# Substitutions in a minibinder against an AraC/XylS-type helix-turn-helix domain

An arginine on one of the target's helices stood out at this site: in the starting model it paired with binder glutamates while a binder lysine crowded it with like charge. The target was an HTH araC/xylS-type domain-containing protein, and the binder a 91-residue miniprotein. All structures and binding outcomes here were computed, and none has been checked by experiment.

Target sequence: MFSFVMINSMEVIGMNALSQMNKAMGYIERNLMGEIDFGEMAGIACCSEYHFRRMFSFLSGMPLGEYIRRRKLALATILLKSNDNKIIDVALQLGYNSPDAFTKAFQVMHGIAPSNVSSRG

Starting binder: MSYLKKIIKKIKKKVKKKLGISDEDFVVVIMEYFKKQGNKNFTLEDIVELFLEDEEKFLKDMKKAKKRGKKEYREELERYYNEGGFRRRRR

Here is the predicted structure of the unmutated complex.
């Protein structure tokens, strides 16, 4: 996950902390389908959610929430193309409050509506 | 490295006492400071040099970095849930 470019900063962060962060990232990737339990993430990382989010932002250059949103929307494309999935069901499975919130986010990221990539038309 | 780590421990103790923060939060404060400077490649030597050059300015800057980090955390949560439209977990 984190590159060799961060080696100088690792003396401050600690090698054990980076290992635990990578485990927590694995948890996030395995749980993109659903509502991510950030308390569970923090437990795996052996730090607070606050600490994890700030460290992730520093190391990756991107806020954790933005990273997760992008990952979920990339997965959405796969789900809509590969399966006979309703847009509303994909939105729900990815943890959105509503199909409208999902559609807006999808269009912002991909430039087209979910219906344009859906196998259902 | 051992010599630098001993000096860093002394600096950490002063920062923790001055700011009223934990060991965990010290790392976050340091990261927030250097993030602001655009320096992702900072070293233990960089921290020591800043502290020795002007201790009062260093501590003031660490306090600002602490406040900025907490503000950015709150804003990140706002963007994720309220603007991003993700459900909050129940229970």

That arginine was target R54. Binder helices 2 and 4 met around it and its neighbor R53, the loop after helix 2 reached target V12 and F58, and the tail ran along target G95 to N97. Each variant was built on the template, meaning the best design so far, and compared with it. All substitutions were in the binder.

## F42Y

Of the two, the template and the F42Y variant, the better predicted binder was the template, by far. Binder F42 had rested against target V12 and F58, and the variant could not be placed reliably. Tyrosine adds only a hydroxyl, so this greasy patch probably lacked either room or a partner for a polar group.

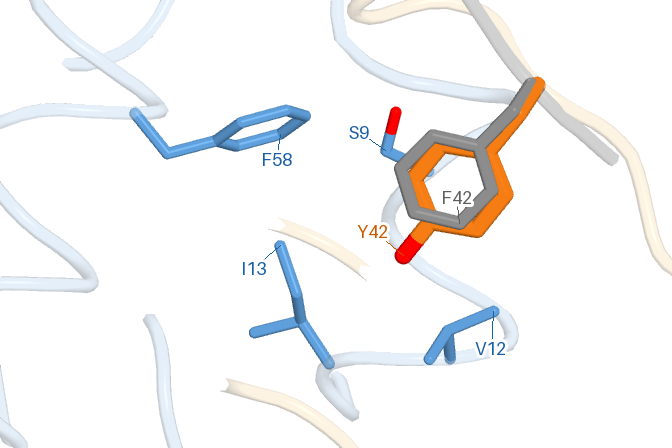
F42Y overlaid on the template's pose, with the old side chain gray, the new one orange, and target S9, V12, I13 and F58 blue. Here and below, any dashes link polar atoms that lie close in one sampled model; the description keeps to bonds found in a majority of the models.

## N41R

The N41R variant's affinity was estimated to be far below the template's. Binder N41, in the same loop, had only grazed target N8, yet with arginine no convincing complex formed. So light a contact does not explain so large a loss.

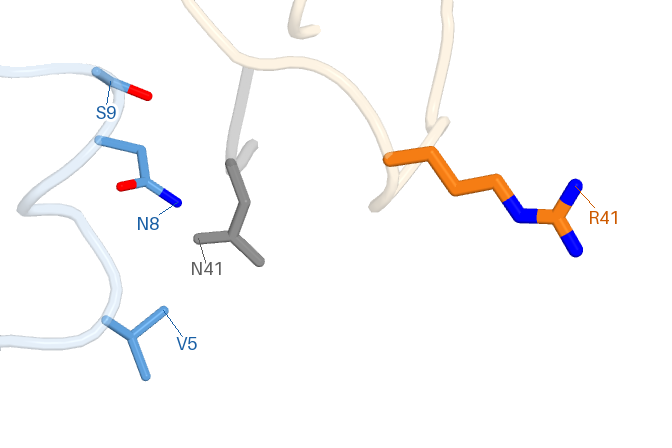
N41R overlaid on the template's pose, near target V5, N8 and S9.

## E76R

The binder with E76R was predicted to underperform the template badly. From helix 4, E76 had formed salt bridges with target R53 and R54, lain against P63, and hydrogen-bonded to the backbone of L64 and G65. The variant had no dependable binding mode. Arginine would presumably repel the target arginines, and its side chain cannot accept hydrogen bonds from backbone amides.

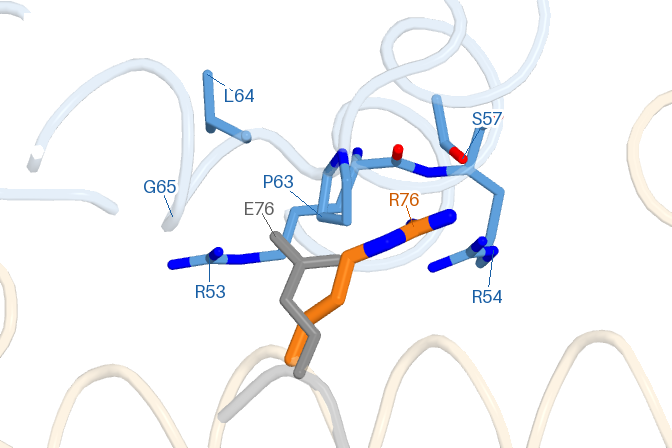
E76R overlaid on the template's pose, near target R53, R54, P63, L64 and G65.

## M31N+Y73F+Y80R

With M31N+Y73F+Y80R applied, predicted binding went down sharply. Binder M31 on helix 2 had nestled among target I13, M55 and F58. On helix 4, Y73 had covered target E49, Y50 and R53, and Y80 had met target F38, G65 and I68. No trustworthy arrangement emerged. Putting polar groups into largely hydrophobic patches was a plausible cause, but no single substitution could be blamed.

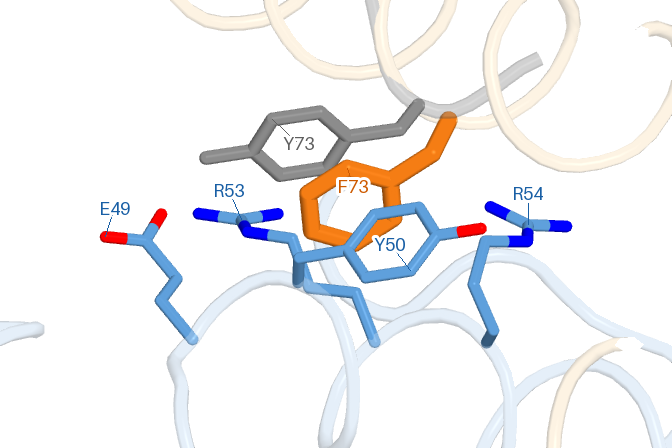
Y73F overlaid on the template's pose, near target E49, Y50, R53 and R54.

## E24Y+I47A+G69Y

Between the template and E24Y+I47A+G69Y, the prediction strongly favored the template. Binder E24 on helix 2 had hydrogen-bonded to target S48 and H51. I47 on helix 3 had just brushed target V12, as G69 on helix 4 had target Y50 and R54. The variant's placement was uncertain, so lost hydrogen bonds, a trimmed hydrophobic side chain and added bulk all remained possible causes.

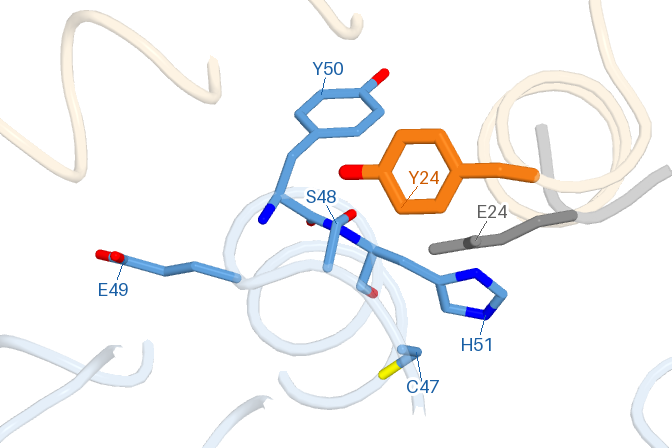
E24Y overlaid on the template's pose, near target C47, S48 and H51.

## K66R+E76K+F86N

Estimated affinity for K66R+E76K+F86N was much lower than the template's. Binder K66 on helix 4 had hardly reached target Y50, whereas F86 in the tail had leaned on target R69, K72 and Y96. The variant found no clear seat. Charge reversal at binder position 76 echoed E76R, though losing the tail's aromatic ring may also have mattered.

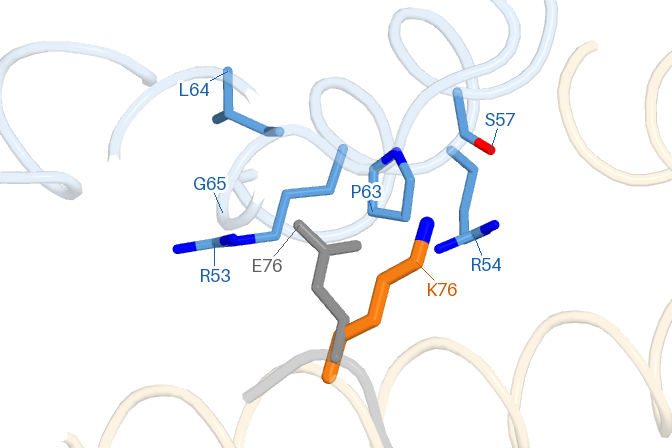
E76K overlaid on the template's pose, near target R53, R54, P63 and G65.

## G69V

The binder with G69V roughly matched the template in predicted binding and was not kept. Valine made firmer contact with target R54 than glycine had, and binder D25 gained a hydrogen bond to target H51. Meanwhile, binder E24 lost its contact with target C47 and its bonds to H51 and the S48 backbone. The gains and losses may have cancelled.

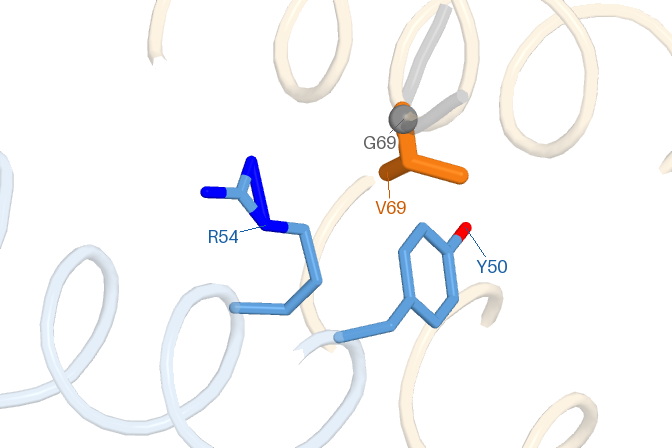
G69V beside target Y50 and R54.

## E24Y

When E24Y was applied alone, predicted binding went down. Tyrosine still lay against target C47 and H51 and also reached M15, but glutamate's hydrogen bonds to target S48 and H51 were gone. Those bonds seemed worth more than the extra packing, even with binder D25 now bonding to target H51. The loss was milder than with E24Y+I47A+G69Y, suggesting that one or both companions had added harm there.

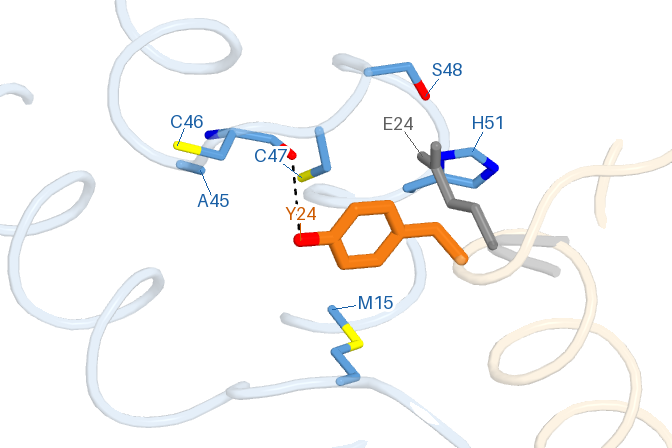
E24Y beside target M15, C47, S48 and H51.

## E76D

Of the template and the E76D variant, the better predicted binder was the variant, which became the new template. Aspartate kept the salt bridge to target R53, the contact with P63 and the bond to the G65 backbone, while giving up the R54 bridge and a steady bond to L64. Elsewhere, binder N41 and F42 reached target S3 and M10, respectively. The shorter acid may have let the binder settle more comfortably while keeping its charge there.

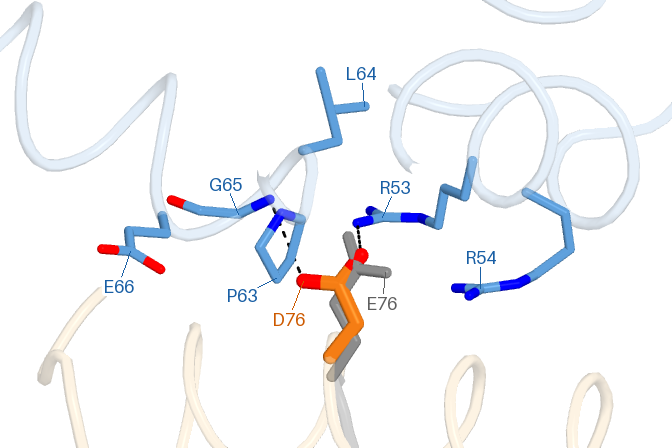
E76D beside target R53, R54, P63, L64 and G65.

## L77I

The L77I variant's affinity was estimated to be higher than the template's, and it was carried forward with E76D. Both side chains sat on helix 4 against target R53, so the local contact did not explain the gain. Farther off, binder M31, K35 and K40 picked up contacts with target I13, S57 and S9, while binder K5, F26 and V27 lost contacts along target V12 to G14. The branched isoleucine perhaps shifted the overall fit.

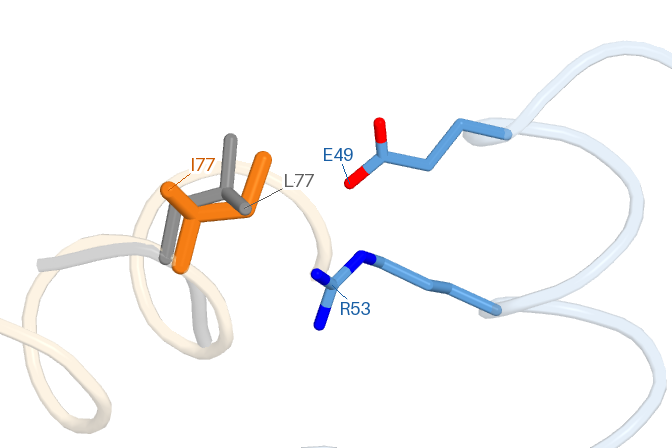
L77I beside target E49 and R53.

## N41G+Y73L+R87D

The binder with N41G+Y73L+R87D was predicted to fall far short of the template. In the tail, R87 had formed a salt bridge with target E35 and hydrogen bonds to the backbone of target L92, G95 and Y96. No reliable complex was obtained. Aspartate could have repelled E35, but the variant also removed the ring of binder Y73 and the side chain of binder N41, which by now bonded to the target N8 backbone.

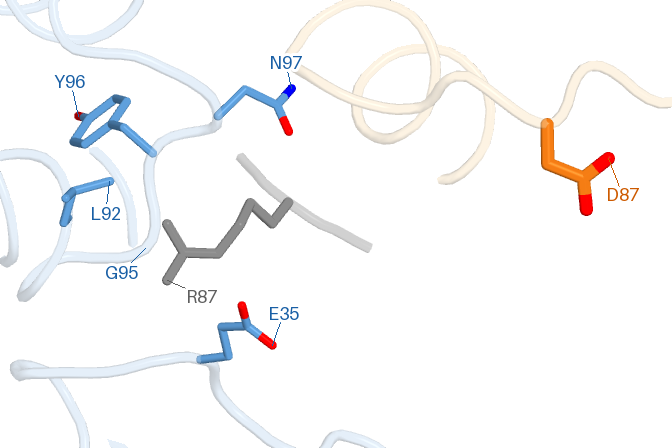
R87D overlaid on the template's pose, near target E35, L92, G95 and Y96.

## E32Q

With E32Q applied, predicted binding dropped steeply. Binder E32 on helix 2 had formed a salt bridge with target R54, and the variant had no well-defined position. Glutamine is nearly the same size but neutral, which pointed to the charge itself. That bridge may have mattered all the more once binder position 76 no longer paired with R54.

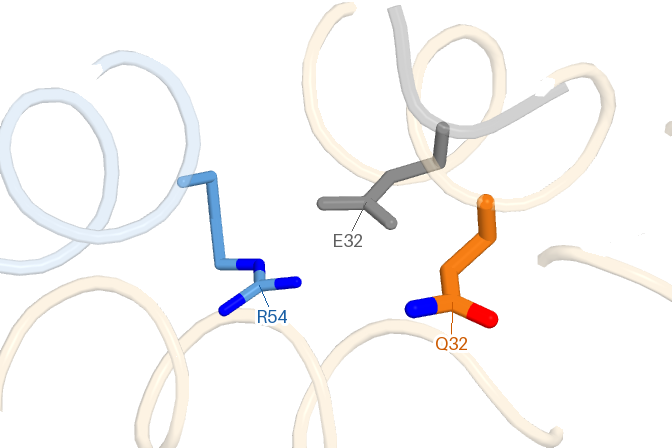
E32Q overlaid on the template's pose, near target R54.

## N41V+L44T+R87H

Between the template and N41V+L44T+R87H, the better modelled binder was the template. Binder V41 touched target V5 but lost the bond to the N8 backbone. On helix 3, L44 had covered target E11 and V12, whereas threonine made no lasting contact. Binder H87 kept the backbone pairing with target G95 and bonded to N97, but lost the bridge to E35. Any of these losses could have contributed.

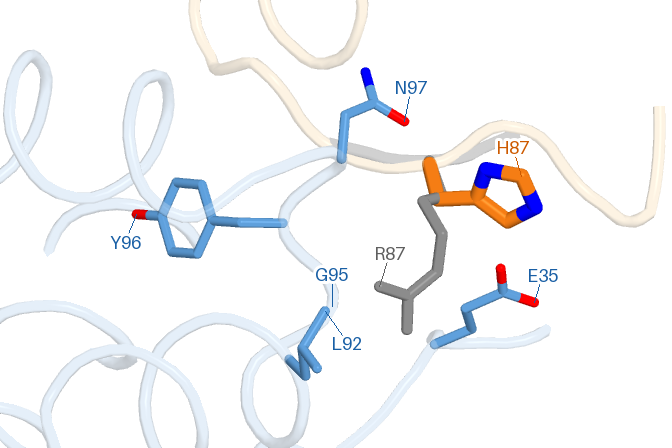
R87H beside target E35, G95, Y96 and N97.

## T43N

The T43N variant's affinity was estimated to be far lower than the template's. Binder T43 had only skimmed target V12, so the contacts did not explain why the variant lacked a credible bound model. Threonine just ahead of a helix often caps it, and a change in loop geometry was possible, though asparagine can cap helices too.

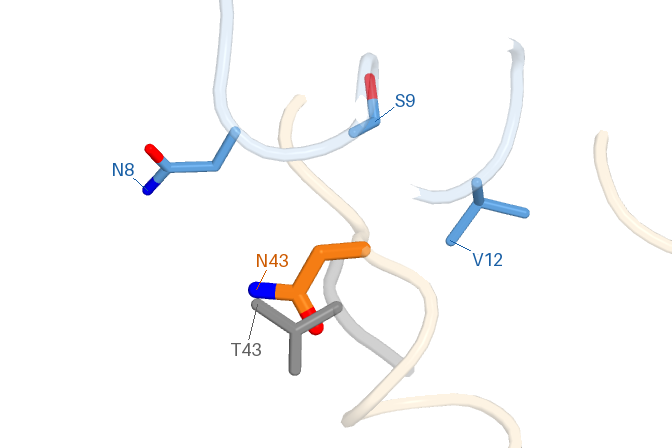
T43N overlaid on the template's pose, near target N8, S9 and V12.

## V27T

The binder with V27T was predicted to be about level with the template, which stayed unchanged. On helix 2, valine had touched target I13. Threonine touched V12 instead, and binder I47 lost its own contact with that residue. The similar branched shape probably made the hydroxyl tolerable.

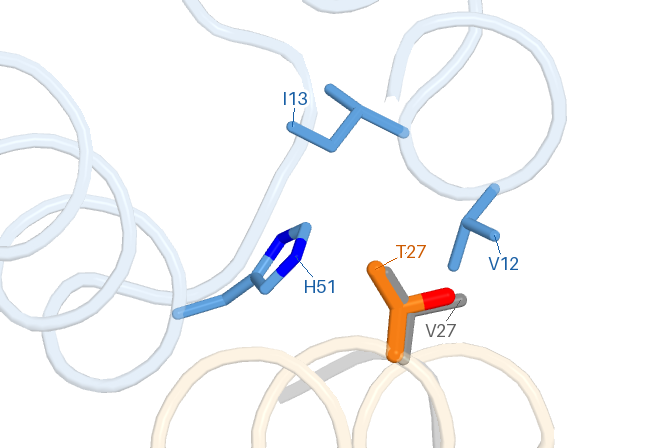
V27T beside target V12, I13 and H51.

## L44I

When L44I was applied, predicted binding stayed essentially flat, and the template was retained. Isoleucine only grazed target E11 and V12, where leucine had sat more firmly. Close packing here therefore appeared to be dispensable.

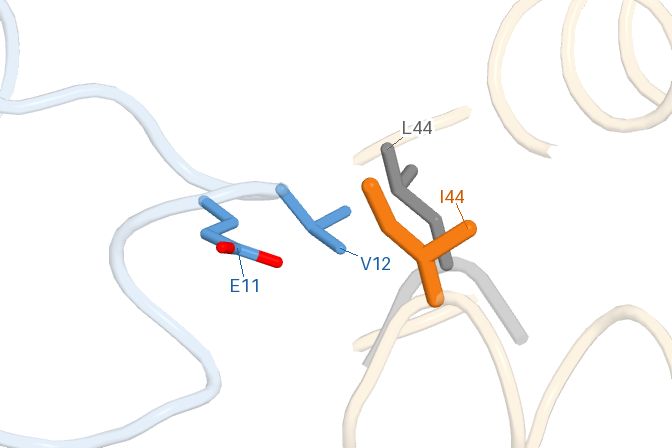
L44I beside target E11 and V12.

## S22D

Of the template and the S22D variant, neither was clearly the better predicted binder, so serine stayed. This binder loop position made no persistent target contact with either side chain, and binder I47 slipped off target V12 at no evident cost. The added acid presumably had no partner within reach.

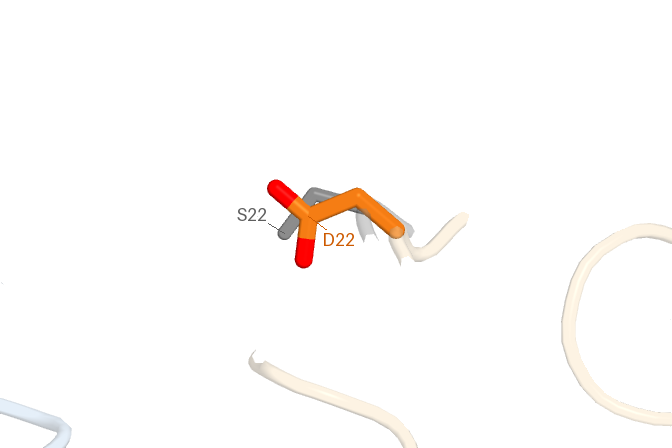
S22D, with no target residue close enough to draw.

## V27T+L44W+R87Y

Estimated affinity for V27T+L44W+R87Y was higher than the template's, and all three substitutions were kept. Binder T27 stayed on target I13, and W44 lay on target V12 without leucine's contact to E11. Binder Y87 rested against target E35 and preserved the backbone pairing with G95, giving up the salt bridge and the bonds to L92 and Y96.

V27T alone had been neutral, which hinted at a role for the aromatic rings, but neither was tested separately. The contacts offered no clear reason for the gain, though they did show that position 87 could do without its salt bridge in this combination.

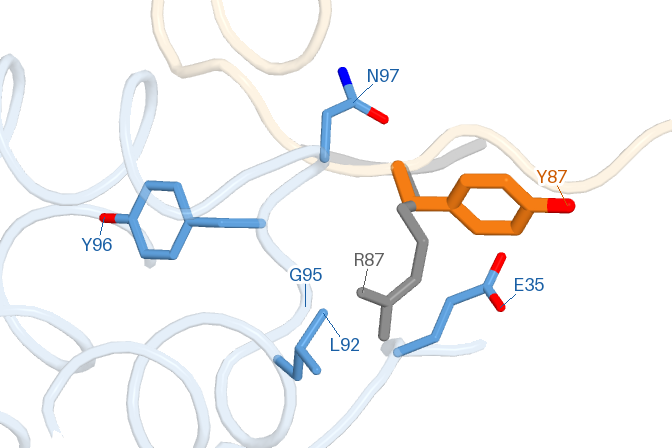
R87Y beside target E35, L92, G95, Y96 and N97.

## V27T+L44W+E76D+L77I+R87Y

The best design overall carried these five substitutions. It was predicted to bind far better than the starting design, and its interface was modelled with confidence.

Final binder: MSYLKKIIKKIKKKVKKKLGISDEDFTVVIMEYFKKQGNKNFTWEDIVELFLEDEEKFLKDMKKAKKRGKKEYREDIERYYNEGGFYRRRR

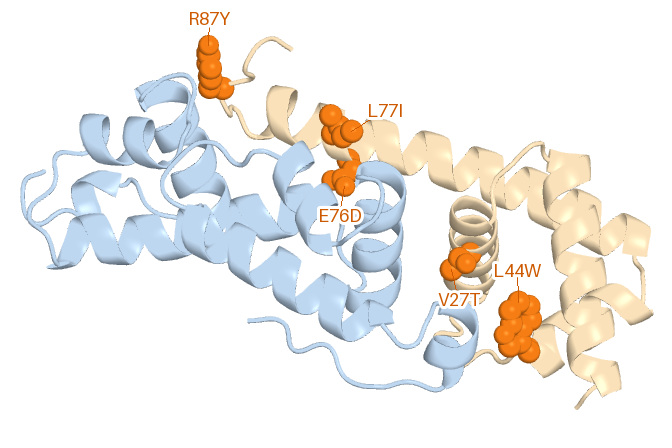
The final complex, with the target pale blue, the binder pale orange, and side chains that differ from the start as orange spheres.

## What this target wanted from a binder

Above all, the predictions favored acids facing target R53 and R54. Binder E32 and E72 paired with R54, although E72 was never varied. At position 76, aspartate was preferred to glutamate, with isoleucine preferred to leucine next door. At position 24, a glutamate hydrogen-bonding to target S48 did better than tyrosine.

The predictions also favored nonpolar cover for target V12, I13, M55 and F58, supplied chiefly by binder M31 and F42. Binder Y73, Y80 and F86 provided broad aromatic contacts, but were only replaced in combinations, so their individual worth remained unknown. Positions 27, 44 and 87 had more freedom: the favored set was a small branched residue at 27 and aromatics at 44 and 87, with the tail's backbone still paired to target G95.

The changes to avoid, by these predictions, were a positive charge at binder position 76, loss of charge at 32, and a ring hydroxyl at 42. The loop around F42 called for particular care, since N41R and T43N were each very costly even though the original side chains had scarcely reached the target.